# An antibody Fv against phosphoribosyl-AMP cyclohydrolase

A methionine on a helix of the target, phosphoribosyl-AMP cyclohydrolase from *Lacticaseibacillus paracasei*, offered its flexible, nonpolar side chain to two loops of the starting antibody at once. All structures and outcomes here were computed, and none was confirmed by experiment.

Target sequence: MITLDWEKANGLITTVVQDATTKQVLMVAYMNQESLAKTMATGETWFWSRSRKTLWHKGATSGNIQMVKTIAVDCDADTLLVTVDPAGPACHTGHISCFYRHYPEGKDLT

Starting design: VH: QVQLVQSGAEVKKPGASVKVSCKASGYDFLLFVIHWVRQAPGQGLEWMGRIEPLNGETKYAPRLQDRVTMTRDTSTSTVYMELSSLRSEDTAVYYCARDTLRSVDYWGQGTTVTVSS VL: DVVMTQSPLSLPVTLGQPASISCKSSQSLVNRRDLRSFNWFQQRPGQSPRRLIYWVSNRSSGVPDRFSGSGSGTDFTLKISRVEAEDVGVYYCMQLLDGRLTFGQGTRLEIK

Predicted complex (target, then binder):
């Protein structure tokens, strides 16, 4: 049994979302205990929005649901790697991944 | 090792209530929904309801919602199912079962409840 | 209100022969999200149910590869390629949808 380090994470576990098929990193978000429990109960990613201070069901409005395939825990137990079968783009901009721009120039990645 | 250990068999009269416990161990109790399912002798499986242990939220089967109550005790990692106004047709084996990303995977050993006059 | 209808309800099979169990859902399951709701369980005599197949076609750990699941829409099938004595029991299809479980009536598999 693995226990997450909620105390080290200050109540918010960093969550990396990866496409289960392509292995592309799609986005990074945060889960608290409630959003993780909802993720487990639904099989779809739920996050905690730090800016809105509320639960966030990814894709509930857009239809771009992320169906969870596996969850892995990092060695410090303060970060999750969630592999998903996405129903559509992870980014609200329409990009498959939220990581589509070069830093610092801002040019799109090819 | 994941375990769901249920309380022992009960014999009840019609009109009484029964409360069955299901103690979870070997996993993070708060993260997984627990369902209750019953099986009358020689019959199939009937879903009764479920509880989210973290927040105590429940959903019940419509046929039973007036008579069933599910609760949990987070300090003992235990869920409870109480069925009131018992009838002879409530005679069944009652199971708790853990919900996961990959559907229901672990079932308790079952609790036989016999309702007879 | 989802209804799951299994056929046959009684399935006598000769050892070593194939077996097939059908389950029809009253709701059509067409997208990937809904298909993940569909599962198969086995209940051996005197035992608790155990999960055989999740998400239509994925075998649970420890389930022999002679078991396979398939289907979409309203029609789902569990197949056993070669029935063994240990396969005796009752098989249930089940949908987990919107937090609710719905079971088929069960199919009793027996050796002739």
């Amino acid at each position: 049994m693995i226990t997450l380090d909620w105390e080290k994470a200050n109540g918010l576990i960093t969550t990396v979302v990866q496409d289960a098929t392509t292995k592309q990193v799609l986005m990074v978000a945060y889960m608290n205990q409630e959003s993780l429990a909802k993720t487990m109960a639904t099989g779809e990613t739920w996050f905690w929005s730090r800016s809105r201070k509320t639960l966030w069901h990814k894709g509930a409005t857009s239809g771009n649901i992320q169906m969870v395939k596996t969850i892995a825990v990092d060695c410090d137990a303060d970060t999750l790697l969630v592999t998903v079968d996405p129903a559509g783009p992870a980014c609200h901009t329409g990009h498959i991944s939220c990581f589509y721009r070069h830093y610092p120039e801002g040019k799109d990645l090819t | 090792q994941v375990q769901l250990v249920q309380s022992g068999a009960e014999v009840k009269k019609p009109g009484a209530s029964v409360k069955v416990s299901c103690k979870a161990s070997g996993y993070d109790f708060l993260l997984f929904v627990i369902h209750w399912v019953r099986q009358a002798p020689g019959q199939g499986l009937e879903w009764m309801g479920r509880i989210e242990p973290l927040n105590g939220e429940t959903k019940y089967a419509p046929r039973l919602q007036d008579r069933v109550t599910m609760t949990r005790d987070t300090s003992t990692s235990t869920v409870y199912m109480e069925l009131s106004s018992l009838r002879s047709e409530d005679t069944a084996v009652y199971y708790c079962a853990r919900d996961t990303l990959r559907s229901v995977d672990y079932w308790g050993q079952g609790t036989t409840v016999t309702v007879s006059s | 209100d989802v209804v799951m209808t299994q056929s046959p309800l009684s399935l006598p099979v000769t050892l070593g022969q194939p077996a097939s169990i059908s389950c029809k859902s009253s709701q059509s399951l067409v997208n990937r999200r809904d298909l993940r709701s569909f599962n198969w369980f086995q209940q051996r005599p005197g035992q608790s149910p155990r999960r055989l197949i999740y998400w239509v076609s994925n075998r649970s750990s420890g389930v022999p590869d002679r078991f396979s699941g398939s289907g979409s829409g309203t029609d789902f099938t569990l197949k056993i390629s070669r029935v063994e004595a240990e396969d005796v029991g009752v098989y249930y299809c089940m949908q987990l949808l919107d937090g609710r479980l719905t079971f088929g009536q069960g199919t009793r598999l027996e050796i002739k």

Binder residues carry the prefix VH or VL, and unprefixed residues belong to the target. Numbering runs sequentially along each chain.

## The VH loops and the target helix

Trial 1 made VH D28→E in CDR-H1, where the aspartate only grazed M1. The edited sequence was predicted to bind with about unchanged tightness and was not kept. The longer glutamate reached T3 and hydrogen-bonded to the L4 backbone, but these peripheral contacts apparently added little.

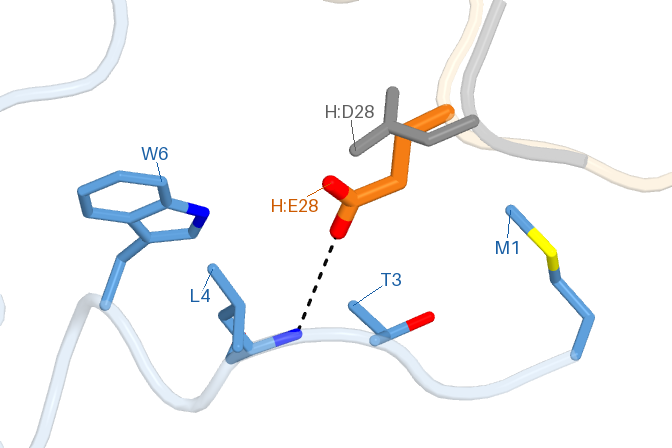
VH D28→E, with the old side chain gray, the new one orange, and target M1, T3, L4 and W6 blue. Each close-up shows one of several predicted models, with close polar atoms joined by dashes; the text goes by what most predictions agree on, which may be fewer bonds.

Trial 2 made VH L101→R in CDR-H3, replacing a leucine that lay against M40, V68 and I71. This yielded a looser predicted binder and was discarded. The arginine hydrogen-bonded to the backbones of V68 and K69, and neighbouring VH R102 gained polar contacts. However, the I71 contact disappeared, as did the salt bridges from VH E52 and VH E57 to K38. A charged group probably suited this nonpolar patch poorly and shifted the surrounding interface.

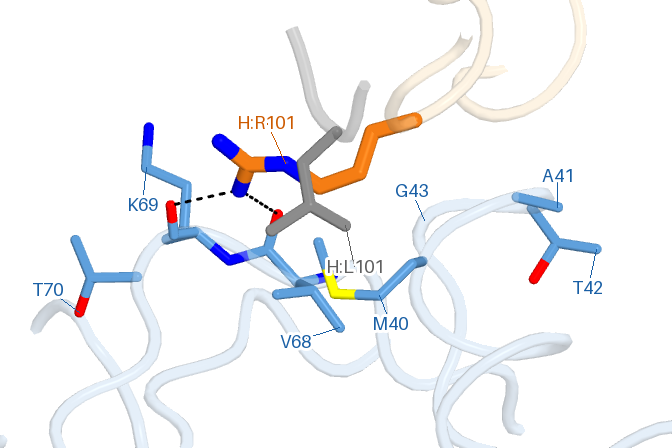
VH L101→R among target M40, G43, V68 and K69.

Trial 3 combined VH G26→L + VH V33→M in CDR-H1. The glycine had brushed M1, and the valine had rested on A41. In the model, this binder stuck about as well as the best design so far, which stayed in place. Both larger side chains merely kept the same partners, suggesting that the extra bulk found little to fill.

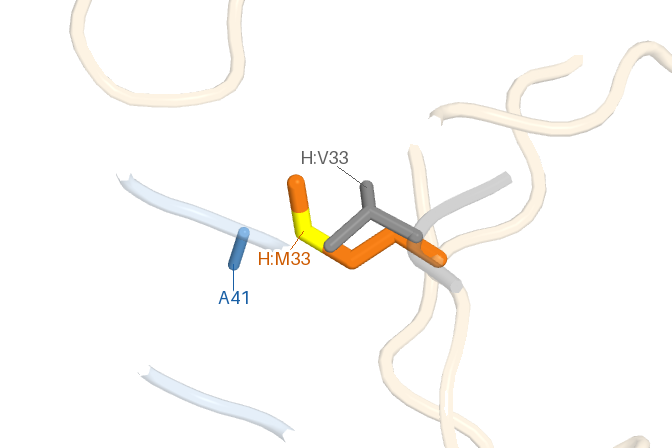
VH V33→M beside target A41.

## The VL loops and the target strands

Trial 4 paired VL R33→F + VL W55→Y. The CDR-L1 arginine had formed a salt bridge with E44, and the CDR-L2 tryptophan had leaned on K69. With these edits made, the binder was expected to bind worse, so both were dropped. The phenylalanine met M67 and A87, while the tyrosine only skimmed V68. Losing either the charge pair or the broad ring against K69 could explain the decline.

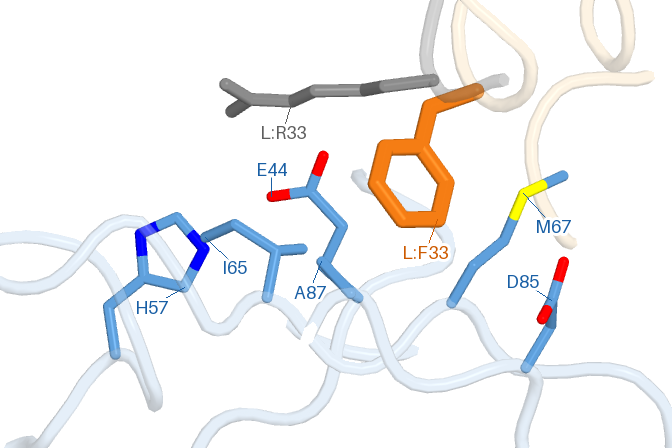
VL R33→F with target E44, M67, D85 and A87.

Trial 5 made VL V30→P at a CDR-L1 position without lasting target contact. The variant did essentially nothing to predicted binding and was set aside. Proline also stayed clear of the target, and the loop seemed to tolerate its restricted backbone.

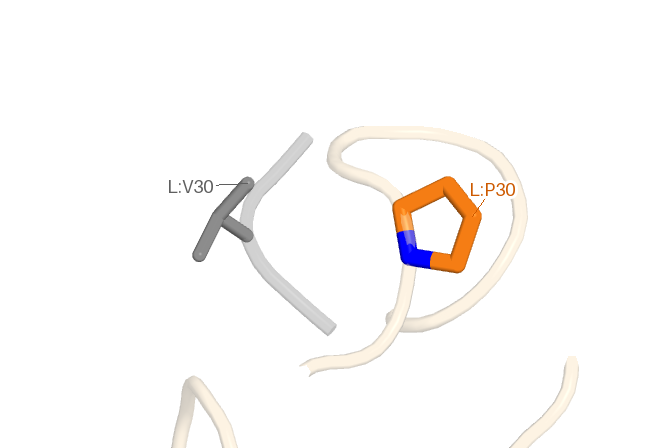
VL V30→P, with the old binder laid onto the new pose and no target residue near enough to draw.

Trial 6 made VL F38→L, at another CDR-L1 position lacking a steady partner. Engineered into the best design so far, the edit preserved modelled binding and was not adopted. Leucine found no partner either, which probably explained the indifference.

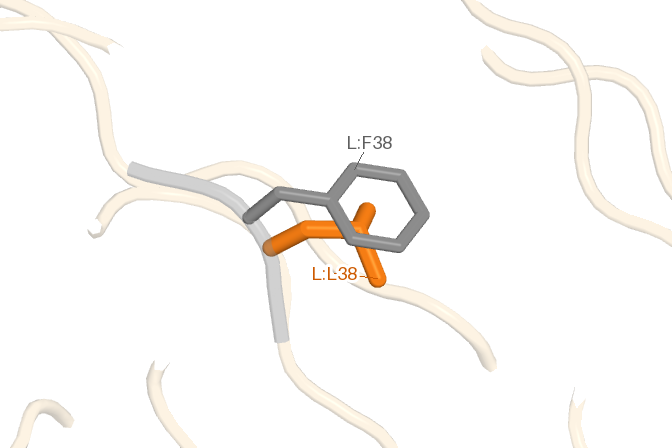
VL F38→L, with no target residue close enough to show.

Trial 7 made VL R32→F, where the CDR-L1 arginine had touched M67 and D85. The resulting sequence bound with much the same computed tightness, and arginine stayed. The ring kept only M67, suggesting that this position's contact with D85 was dispensable.

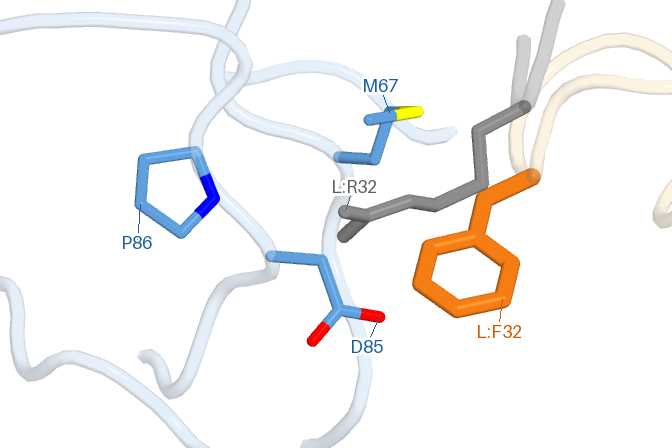
VL R32→F near target M67, D85 and P86.

Trial 8 made VL R36→F in the same loop. The arginine had lain against M67 and hydrogen-bonded to the V68 backbone. The edit yielded a tighter predicted binder, which became the best design so far. Phenylalanine covered M67 and K69. In CDR-H3, VH L101 gained a backbone hydrogen bond with M40 and VH R102 engaged T42, although VH contacts with A41, K38 and I71 were lost. The benefit may have come from removing an unpaired positive charge near K69, or from the resettling of CDR-H3.

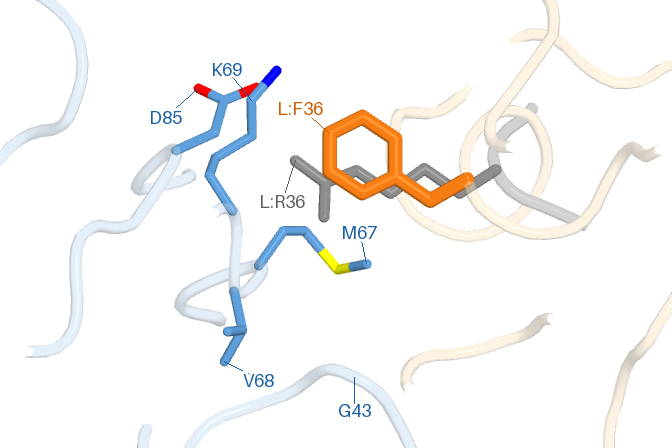
VL R36→F with target M67, V68, K69 and D85.

Trial 9 applied VL D34→A + VL F36→R to that design. The aspartate had no regular target contact, while the phenylalanine touched M67 and K69. This binder was predicted to stick slightly worse and was not kept. Arginine regained the V68 hydrogen bond but sat near the like charge of K69, and the recent CDR-H3 contacts with M40 and T42 vanished. That pointed to the reversal at VL position 36, though the alanine's effect was not isolated.

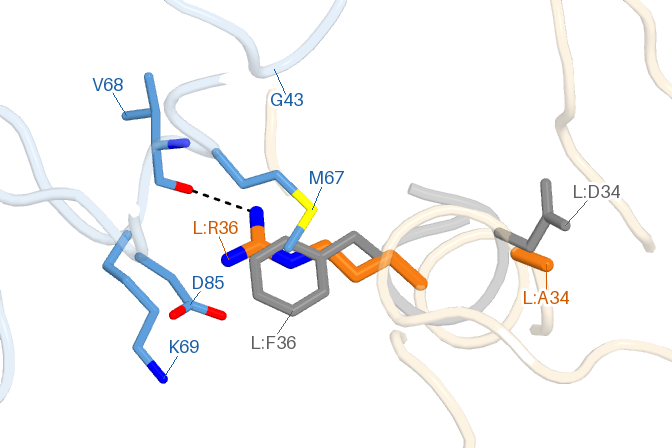
VL D34→A + VL F36→R with target M67, V68, K69 and D85.

## CDR-H1, CDR-H3 and their surroundings

Trial 10 combined VH D28→E + VH L101→M. The aspartate had grazed M1 and W6, while the leucine touched M40 and V68 and shared a backbone hydrogen bond with M40. With both edits, the binder was expected to bind about equally well, and neither was carried forward. Glutamate reached T3 and hydrogen-bonded to W6. Methionine retained the leucine's contacts and added G43. Unlike arginine, it kept the position nonpolar, which probably explained the tolerance.

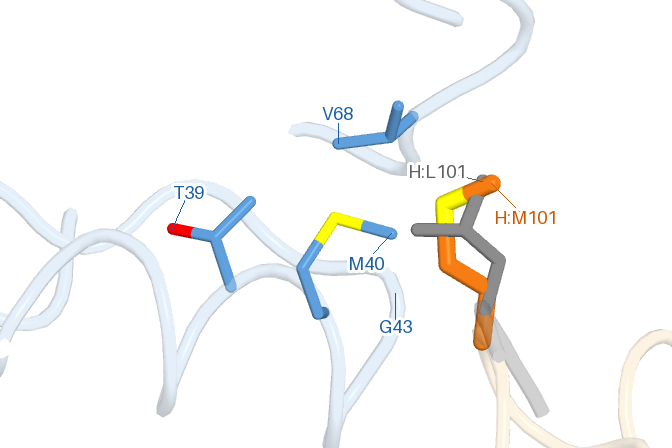
VH L101→M among target T39, M40, G43 and V68.

Trial 11 joined VH D28→E + VL R32→P. The aspartate again lay lightly against M1 and W6, and the arginine by now made a salt bridge with D85 and a hydrogen bond to the P86 backbone. The effect on predicted binding was essentially nil, so the pair was left behind. Glutamate again met T3 and W6, while proline scarcely reached M67. Either both positions mattered little, or a gain offset a loss.

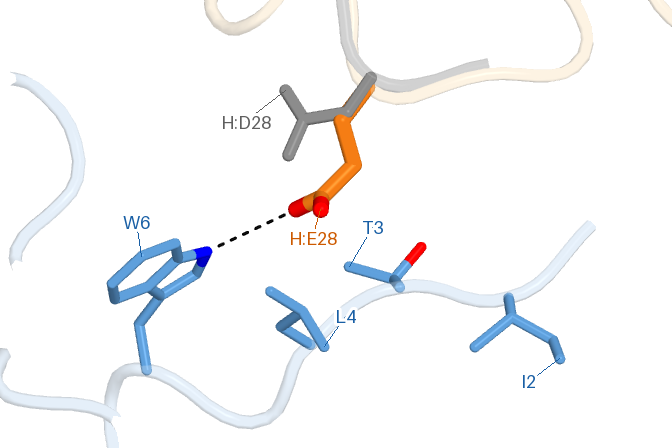
VH D28→E beside target I2, T3, L4 and W6.

Trial 12 made VH Y27→F, where the CDR-H1 tyrosine had only a glancing contact with M1. Built into the best design so far, the edit preserved computed binding and was not retained. Phenylalanine touched M1 just as lightly, so the hydroxyl appeared to contribute little.

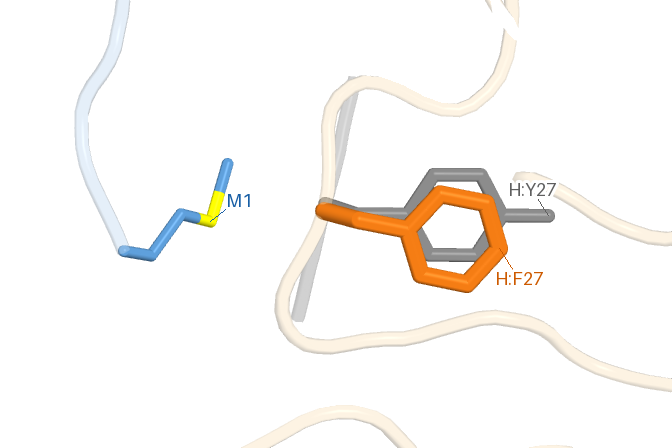
VH Y27→F near target M1.

Trial 13 made VH D99→L + VH T100→L in CDR-H3. Both old residues had brushed M40, and the aspartate also brushed A41. The sequence containing them was predicted to bind slightly more tightly and became the best design so far. VH L99 settled against A41, VH L100 still hardly reached M40, and VH L101 added G43. Replacing a charge beside a nonpolar helix face plausibly helped, but neither edit was tested alone.

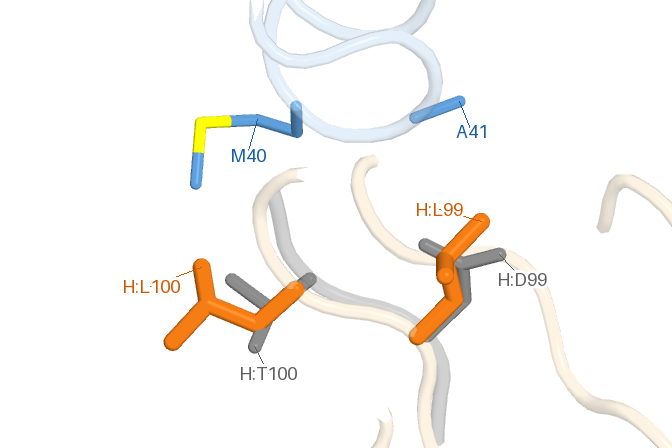
VH D99→L + VH T100→L beside target M40 and A41.

## The VL side near M67 and K69

Trial 14 combined VL F36→R + VL V56→L. The phenylalanine had rested on M67 and K69, and the CDR-L2 valine had no persistent target contact. The pair yielded a slightly tighter predicted binder and was kept. Arginine again touched M67 and bonded to the V68 backbone near K69, but this time it also formed a salt bridge with D85, which VL R32 gave up. VH R102 gained a backbone hydrogen bond with A41. Pairing with D85 may have offset repulsion from K69, unlike in trial 9. VL L56 stayed off the target, so the contacts did not reveal whether it or the altered CDR-H3 enabled this arrangement.

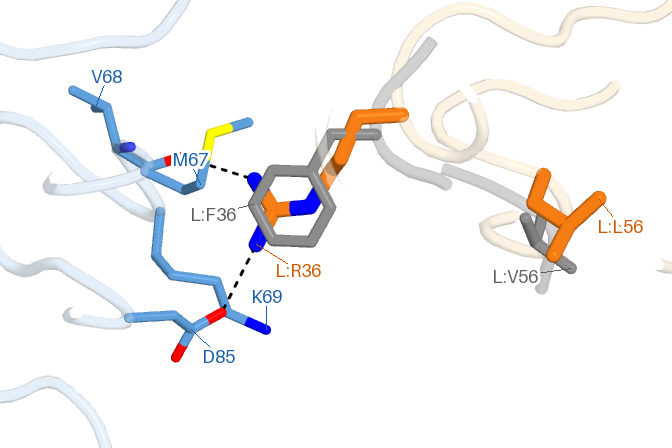
VL F36→R + VL V56→L with target M67, V68, K69 and D85.

## The whole interface

The best design overall came from trial 14: VH: QVQLVQSGAEVKKPGASVKVSCKASGYDFLLFVIHWVRQAPGQGLEWMGRIEPLNGETKYAPRLQDRVTMTRDTSTSTVYMELSSLRSEDTAVYYCARLLLRSVDYWGQGTTVTVSS VL: DVVMTQSPLSLPVTLGQPASISCKSSQSLVNRRDLRSFNWFQQRPGQSPRRLIYWLSNRSSGVPDRFSGSGSGTDFTLKISRVEAEDVGVYYCMQLLDGRLTFGQGTRLEIK

It differed from the start by VH D99→L + VH T100→L + VL V56→L, since VL position 36 had returned to arginine. It was predicted to bind far better than the starting design, and its interface was modelled with confidence.

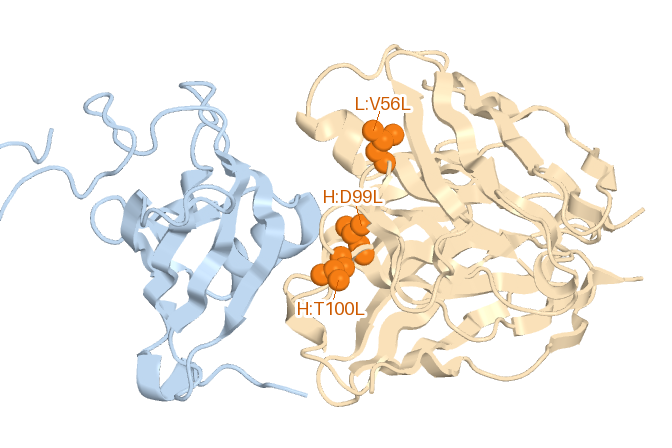
The final complex, with the target pale blue, the binder pale orange, and side chains that differ from the start as orange spheres.

The predictions favored nonpolar side chains along the target helix: VH L31 and VH L54 near Q33, VH F32 on M40, and VH L99 on A41, introduced together with VH L100. VH position 101 spanned M40 and V68 and accepted leucine or methionine, while VH R102 supplied hydrogen bonds to the backbone at the helix end.

On the VL side, they favored keeping VL R33 opposite E44 and VL W55 against K69, although these were only tested together. VL position 36 suited either phenylalanine or an arginine able to pair with D85. The predictions argued against arginine at VH position 101, an unpaired positive charge beside K69, and replacing VL R33 and VL W55 together. Extra contacts with the target's N-terminus brought no clear predicted benefit.